Client: The target is complement C1q-like protein 4 from Ostreidae.

Target sequence: MCRILINNIAVPGTSESFQEPVIFHSYLSNNSPPNLGTHHVIAFDAIPINKGNGYHHDNGIFEAPRPGTYVFFWTINTYPRGYIRTELVVNGNVISSGVTDSHADDGIMSGTNVAIADLVTGDHVYVRLRHTAINYIYSNAEGRSTFSGWLLH

Starting minibinder: NEIEEALEKKAKKLRKKGKDDDAALLENFVKDVREDPDLKPEDIKRNGERVADYIESNMKDDKDKDLVKRIAKLIKELIVLPAQQ

Predicted structure:
Amino acid sequence: MCRILINNIAVPGTSESFQEPVIFHSYLSNNSPPNLGTHHVIAFDAIPINKGNGYHHDNGIFEAPRPGTYVFFWTINTYPRGYIRTELVVNGNVISSGVTDSHADDGIMSGTNVAIADLVTGDHVYVRLRHTAINYIYSNAEGRSTFSGWLLH
Amino acid sequence: NEIEEALEKKAKKLRKKGKDDDAALLENFVKDVREDPDLKPEDIKRNGERVADYIESNMKDDKDKDLVKRIAKLIKELIVLPAQQ
């Protein structure tokens, strides 16, 4: 497949020319404070990957460095008897939501959500609480709450 | 209204006992009910039931049992209020 094409075709602008990726992966290093209020923006403090420098851990906002179609994932873990509803917000508009509910359980629950959005340079994307969180957003080395995204094309 | 004010008074009592996290939950819940135009009656009921259960499970000290009972009763009264629209 790729070997046949490589031998007979010069492919400038694909494998040999520079094209900077846009991708971030972030997570909460520790549990959140409990019972955070409605519309609190979740600032994922750890950023092992931030190509394109779009994610800002201090306020939890991803600013799109280039236009295109982006994929976003966020995982919210709940502490036992927790109830967390979240929204993915693009320029102040809610485009998707999620819920993680361990209300009736003494175990930790995990909910992973995905959204796809067409963005222009400078668009802001963040995860916020839909209502007052009940208990903690759970996050540690055994189970991270995360926020990730990348430019698809 | 009067139930919301009563819950705020209970939150102040929790703060005097050093239970700031539980007080913040009550304060934020009352704020949601009072100020969030997009919060539907069914969401208020669902959230309120979970707040009450959290407070009951988290406040098991013997000295707090009367306070917990009163808080849970006030939340129950608030979430069964008739829908205005």

Consultant: All structures and effects on binding here are a model's predictions, with nothing measured in an assay.

Client: What happens with R to N at position 50 and S to Q at position 57 of the binder?

Consultant: The variant ranks lower than the start. In helix 3, binder R50 lies against target Y83 and H103 and forms a salt bridge with target D101. Asparagine keeps those ring contacts and adds target I134, but has no charge to pair with D101. Position 57 only grazes target R81 either way. The lost salt bridge is the likelier cause, though neither substitution is isolated.

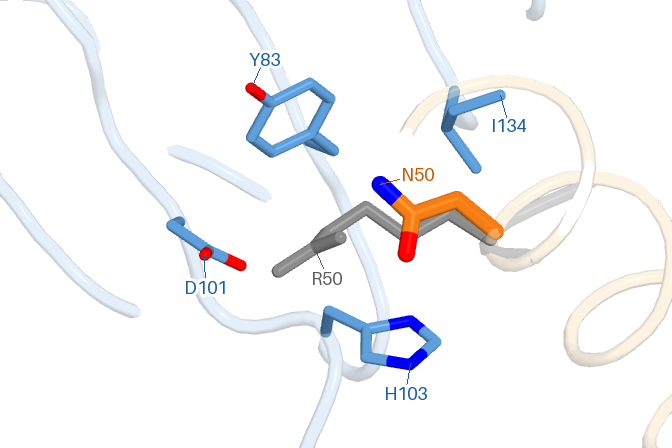
R to N at binder position 50, with the old side chain gray, the new one orange, and target Y83, D101, H103 and I134 blue. In every panel, a dashed line is a polar contact in that particular model; the description keeps to bonds found in a majority of the models.

Client: How about D to K at position 32 with N to M at position 47?

Consultant: Computed binding goes down sharply, and no reliable pose emerges. Binder D32, in helix 2, hydrogen-bonds to target T38 and T132, including the latter's backbone, while binder N47, in helix 3, rests against target H131. A lysine side chain cannot accept hydrogen bonds as aspartate does, which may matter, but the methionine could share the blame.

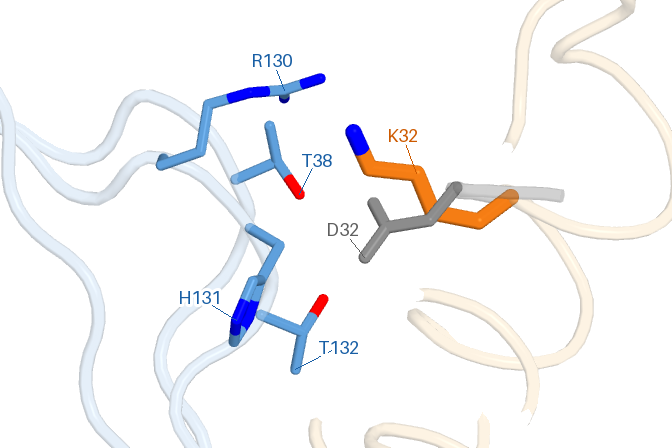
D to K at position 32, overlaid on the earlier pose, with target T38, R130, H131 and T132.

Client: And N to T at position 47 with D to F at position 53?

Consultant: This variant is far less likely to bind, by the model, and cannot be placed with confidence. Threonine is shorter than asparagine and branches near the backbone, so it may fit poorly beside target H131. Binder D53, also in helix 3, has no stable target contact to lose, but the phenylalanine's effect cannot be separated out.

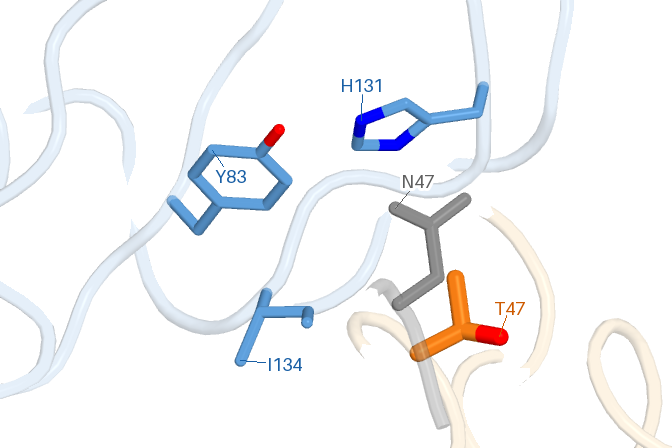
N to T at position 47, overlaid on the earlier pose, with target Y83, H131 and I134.

Client: What about D to I at position 21 with D to Y at position 53?

Consultant: It ranks far lower, again without a dependable pose. In helix 2, binder D21 touches target P34 and hydrogen-bonds through its backbone to target N35. Isoleucine could in principle keep both, so the contacts offer no clear explanation. Trading two charged side chains for bulky, greasier ones may be unfavorable.

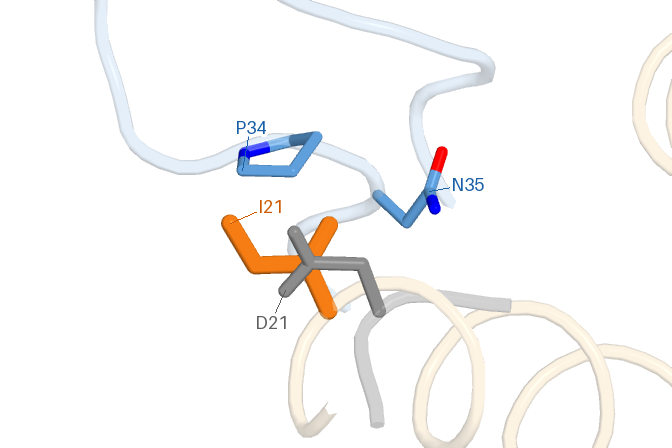
D to I at position 21, overlaid on the earlier pose, with target P34 and N35.

Client: What does Y to H at position 54 do?

Consultant: Computed binding goes down. Binder Y54, in helix 3, leans on target I134 and N135. Histidine keeps these neighbors and adds a hydrogen bond to the backbone of target R81. Perhaps the smaller, more polar ring fits this patch less well, and the new bond does not compensate.

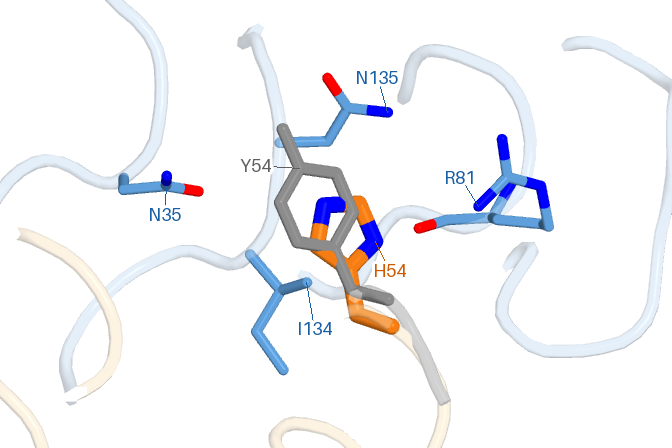
Y to H at position 54, with target N35, R81, I134 and N135.

Client: And D to E at position 21?

Consultant: The ranking is about the same, so the start remains the working design. Glutamate keeps the charge, the contact with target P34 and the bond to target N35. That bond uses the binder's backbone, which may be why a longer side chain matters little.

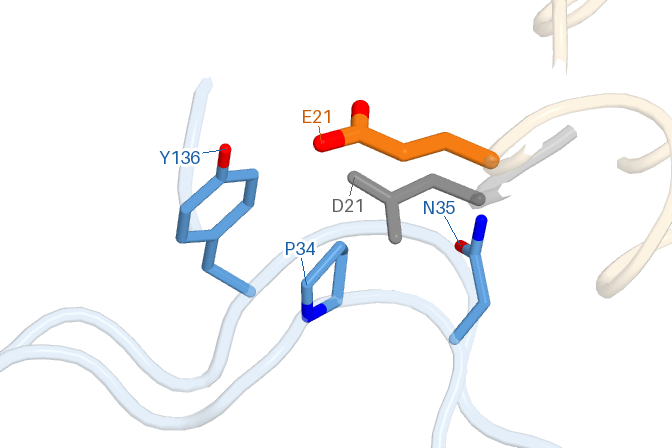
D to E at position 21, with target P34, N35 and Y136.

Client: What comes of A to K at position 24?

Consultant: The variant ranks higher and becomes the working design. Alanine at this helix 2 position makes no lasting target contact, whereas lysine hydrogen-bonds to the backbone of target P34. Its long, flexible side chain seems to bring a donor to a carbonyl oxygen on the target's loop.

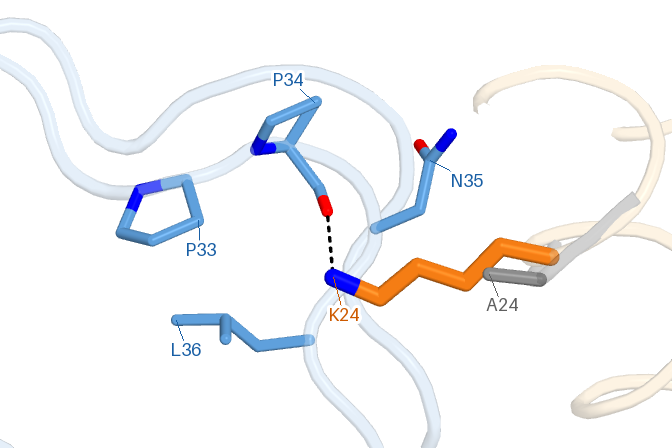
A to K at position 24, with target P33, P34, N35 and L36.

Client: With K24 in place, what about N to S at position 47?

Consultant: Computed binding goes down steeply, leaving no trustworthy pose. In the working design, binder N47 both touches and hydrogen-bonds to target H131. Serine is polar too, but may be too short to supply that contact in this setting.

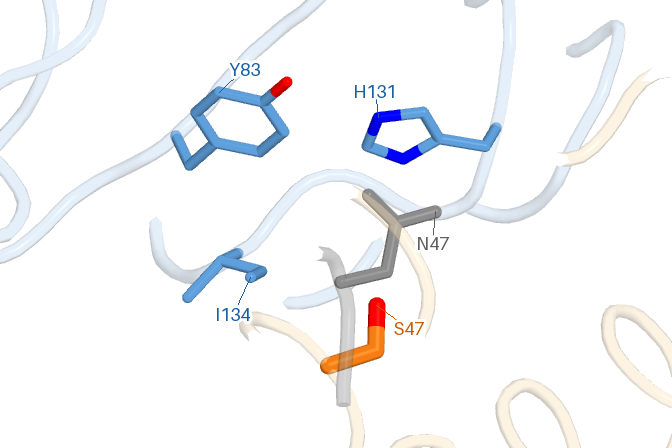
N to S at position 47, with target Y83, H131 and I134.

Client: How do L to F at position 39 and V to A at position 80 fare?

Consultant: The variant ranks far higher, and both substitutions enter the working design. In a binder loop, L39 only brushes target R130 and H131, while phenylalanine settles against H131, a plausible pairing of flat rings. Position 80, in helix 4, has no steady target contact before or after. That points toward F39, without isolating it.

The neighbors rearrange too. Binder D36 trades its salt bridge with target R130 for a hydrogen bond to H131, and binder N47 shifts its hydrogen bond from H131 to the backbone of target T132. Binder R50 gains contact with target I134, while binder R46 leaves target Y83.

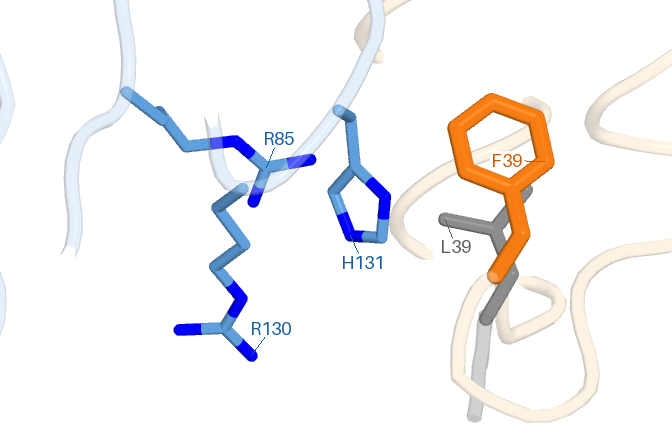
L to F at position 39, with target R85, R130 and H131.

Client: What about R to Y at position 46?

Consultant: By the model, it is less likely to bind. Binder R46, in helix 3, sits near target R85, so removing its positive charge might seem helpful. Yet tyrosine only skims target Y83, and the contacts do not explain the drop.

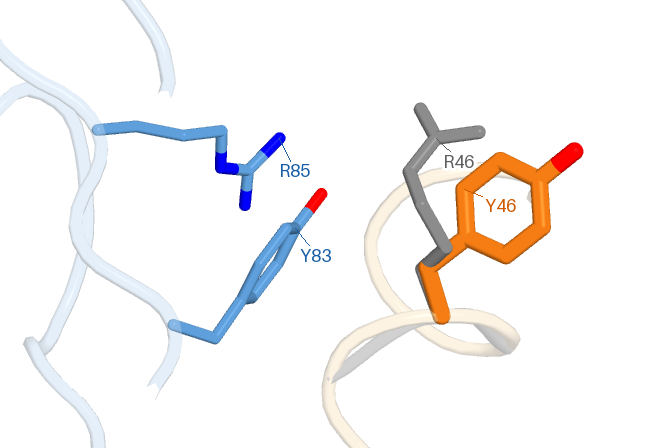
R to Y at position 46, with target Y83 and R85.

Client: And K to R at position 24?

Consultant: That ranks far lower. Arginine keeps lysine's bond to the backbone of target P34 and its contact with target N35. Elsewhere, binder N28 and R46 gain contacts with target G37 and Y83, respectively, but binder L25 loses target I134, and binder Y54 loses its bond to N35 and its contact with target N135. The bulkier tip may shift how the helices sit.

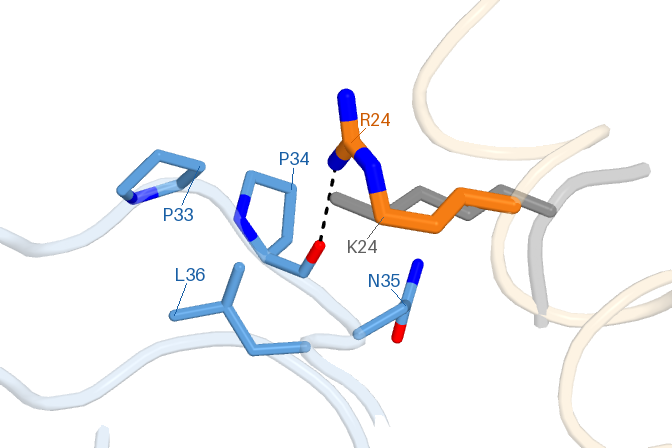
K to R at position 24, with target P33, P34, N35 and L36.

Client: What follows from D to L at position 43?

Consultant: Computed binding goes down a long way, and the pose becomes uncertain. Binder D43, in helix 3, forms a salt bridge with target R85. Leucine has a similar branched shape but no charge, so it probably leaves that arginine without its partner.

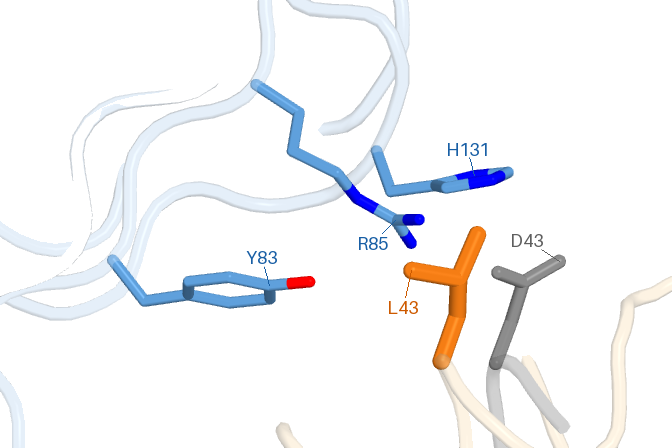
D to L at position 43, overlaid on the earlier pose, with target Y83, R85 and H131.

Client: How about F to W at position 29 with A to I at position 52?

Consultant: The pair ranks lower. Neither original residue, in helices 2 and 3 respectively, contacts the target steadily. Tryptophan just reaches target T132, and isoleucine adds no contact. Binder R46 regains target Y83 and binder D53 forms a salt bridge with target R81, so the interface shows no obvious loss. The larger side chains might crowd the binder's own fold.

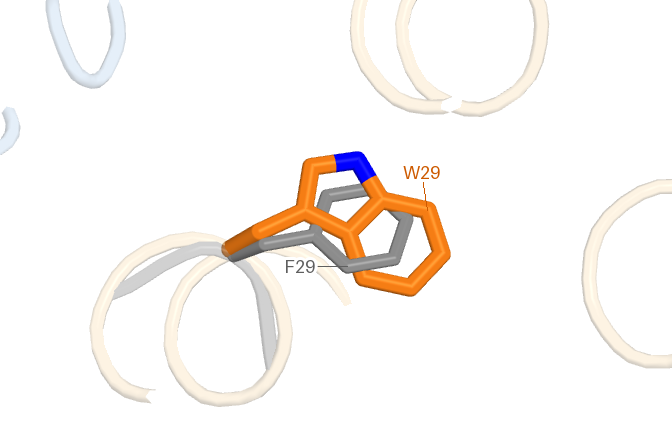
F to W at position 29, with no target residue close enough to draw.

Client: And D to E at position 38 with N to S at position 47?

Consultant: Computed binding is essentially unchanged, and neither substitution is kept. Loop position 38 grazes target H131 either way. Binder N47 now lies against target Y83 and hydrogen-bonds to target R85 and the T132 backbone. Serine merely brushes target Y83 and I134, while binder R46 and V51 pick up contacts with those respective residues. Serine's large earlier cost is absent, perhaps because binder F39 now holds H131, though E38 could contribute.

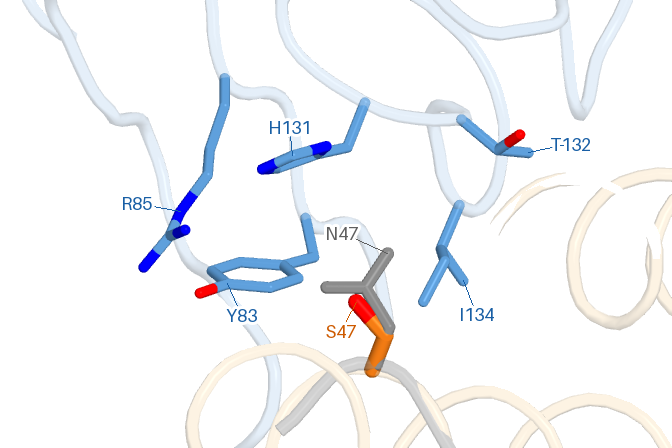
N to S at position 47, with target Y83, R85, H131, T132 and I134.

Client: What does D to E at position 43 do?

Consultant: The model makes it much less likely to bind. Glutamate keeps the salt bridge with target R85, adds another with target R130 and hydrogen-bonds to target H131. However, binder D36 loses its bond to H131, binder N47 its bond to the target's T132 backbone, and binder R50 its contact with target I134. The extra reach appears to disturb its neighbors.

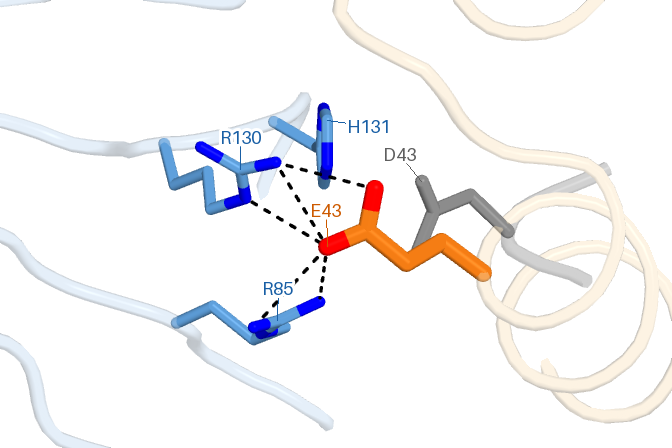
D to E at position 43, with target R85, R130 and H131.

Client: And D to E at position 61?

Consultant: It ranks about level with the working design and is not carried forward. Neither residue at this loop position engages the target, and the charge is the same.

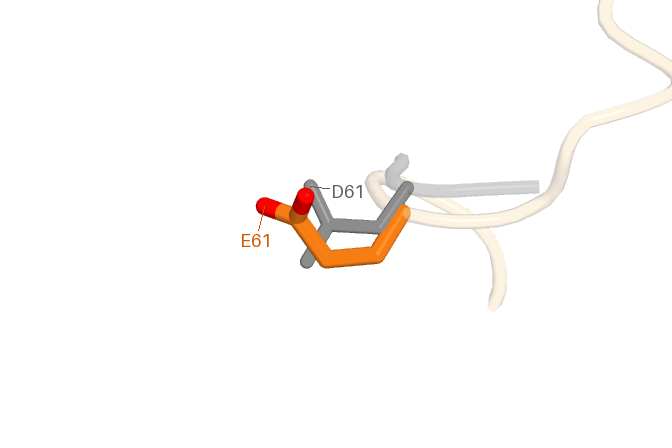
D to E at position 61, with no target residue near enough to show.

Client: What about F to V at position 39 with Y to W at position 54?

Consultant: This variant ranks much lower. Valine loses phenylalanine's contact with target H131. Tryptophan keeps target I134 and N135 and reaches R81, but lacks the hydrogen bond that binder Y54 now makes to target N35. Binder D36 and N47 also lose their bonds to target H131 and T132, respectively, although N47 now touches H131 and binder D43 pairs with target R130. Either substitution could be responsible.

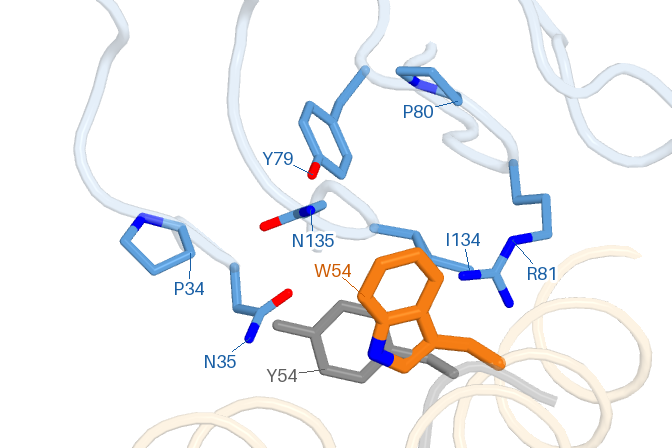
Y to W at position 54, with nearby target residues including N35, R81, I134 and N135.

Client: How does D to N at position 32 fare?

Consultant: Computed binding goes down heavily, with no convincing pose. Asparagine is nearly aspartate's size, but it is neutral and replaces an accepting oxygen with a donor. This suggests that the bonds to target T38 and T132 depend on the carboxylate.

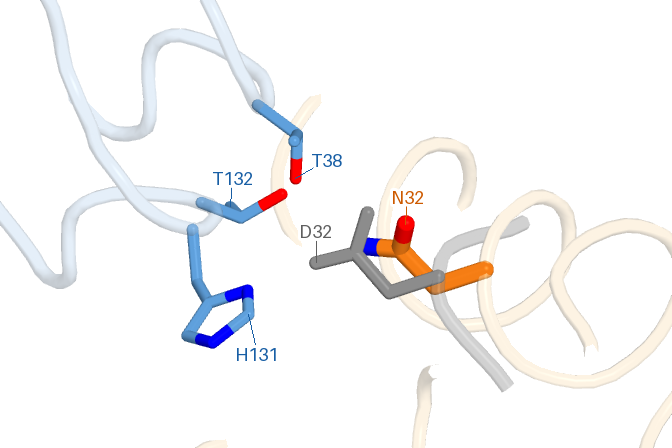
D to N at position 32, overlaid on the earlier pose, with target T38, H131 and T132.

Client: And D to L at position 38 with R to W at position 46?

Consultant: It is far less likely to bind, by the model. Binder D38 only grazes target H131, and leucine does little more, brushing target R130 too. Tryptophan removes the like charge near target R85 but scarcely meets target Y83, while binder V51 gains target I134. The contacts do not explain so large a fall, though leaving hydrophobic groups exposed may contribute.

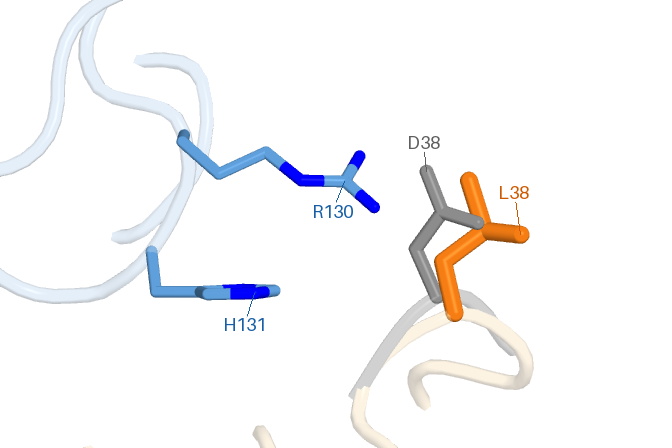
D to L at position 38, with target R130 and H131.

Client: Which design comes out best overall?

Consultant: The one with A to K at position 24, L to F at position 39 and V to A at position 80. It ranks far higher than the start, and its interface is predicted with confidence.

Final sequence: NEIEEALEKKAKKLRKKGKDDDAKLLENFVKDVREDPDFKPEDIKRNGERVADYIESNMKDDKDKDLVKRIAKLIKELIALPAQQ

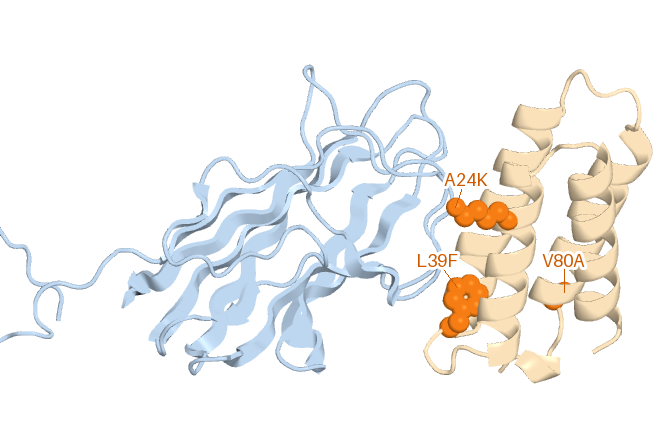
The final complex, with the target pale blue, the binder pale orange and the side chains that differ from the start as orange spheres.

Client: What does this target want from a binder?

Consultant: The predictions favor closely fitted polar groups supported by aromatic rings. In helix 2, that means lysine at 24 for the target's P34 backbone and aspartate at 32 for target T38 and T132, with binder L25 and N28 meeting target N35. Position 21 accepts either acidic residue. In the following loop, they favor phenylalanine at 39, introduced together with A80, joining binder D36 at target H131.

In helix 3, they favor aspartate at 43 for target R85, arginine at 50 for target D101, Y83 and H103, and tyrosine at 54 for target N35, I134 and N135. Asparagine is the safest choice at 47, where tolerance of serine depends on context, and arginine at 46 fares better than the aromatic replacements tried.

They argue against removing the charge at 32 or 43, and against replacing charged residues with hydrophobic ones that find little to touch. Even conservative substitutions need care: arginine at 24 and glutamate at 43 keep their local contacts, yet others are lost nearby and computed binding goes down sharply.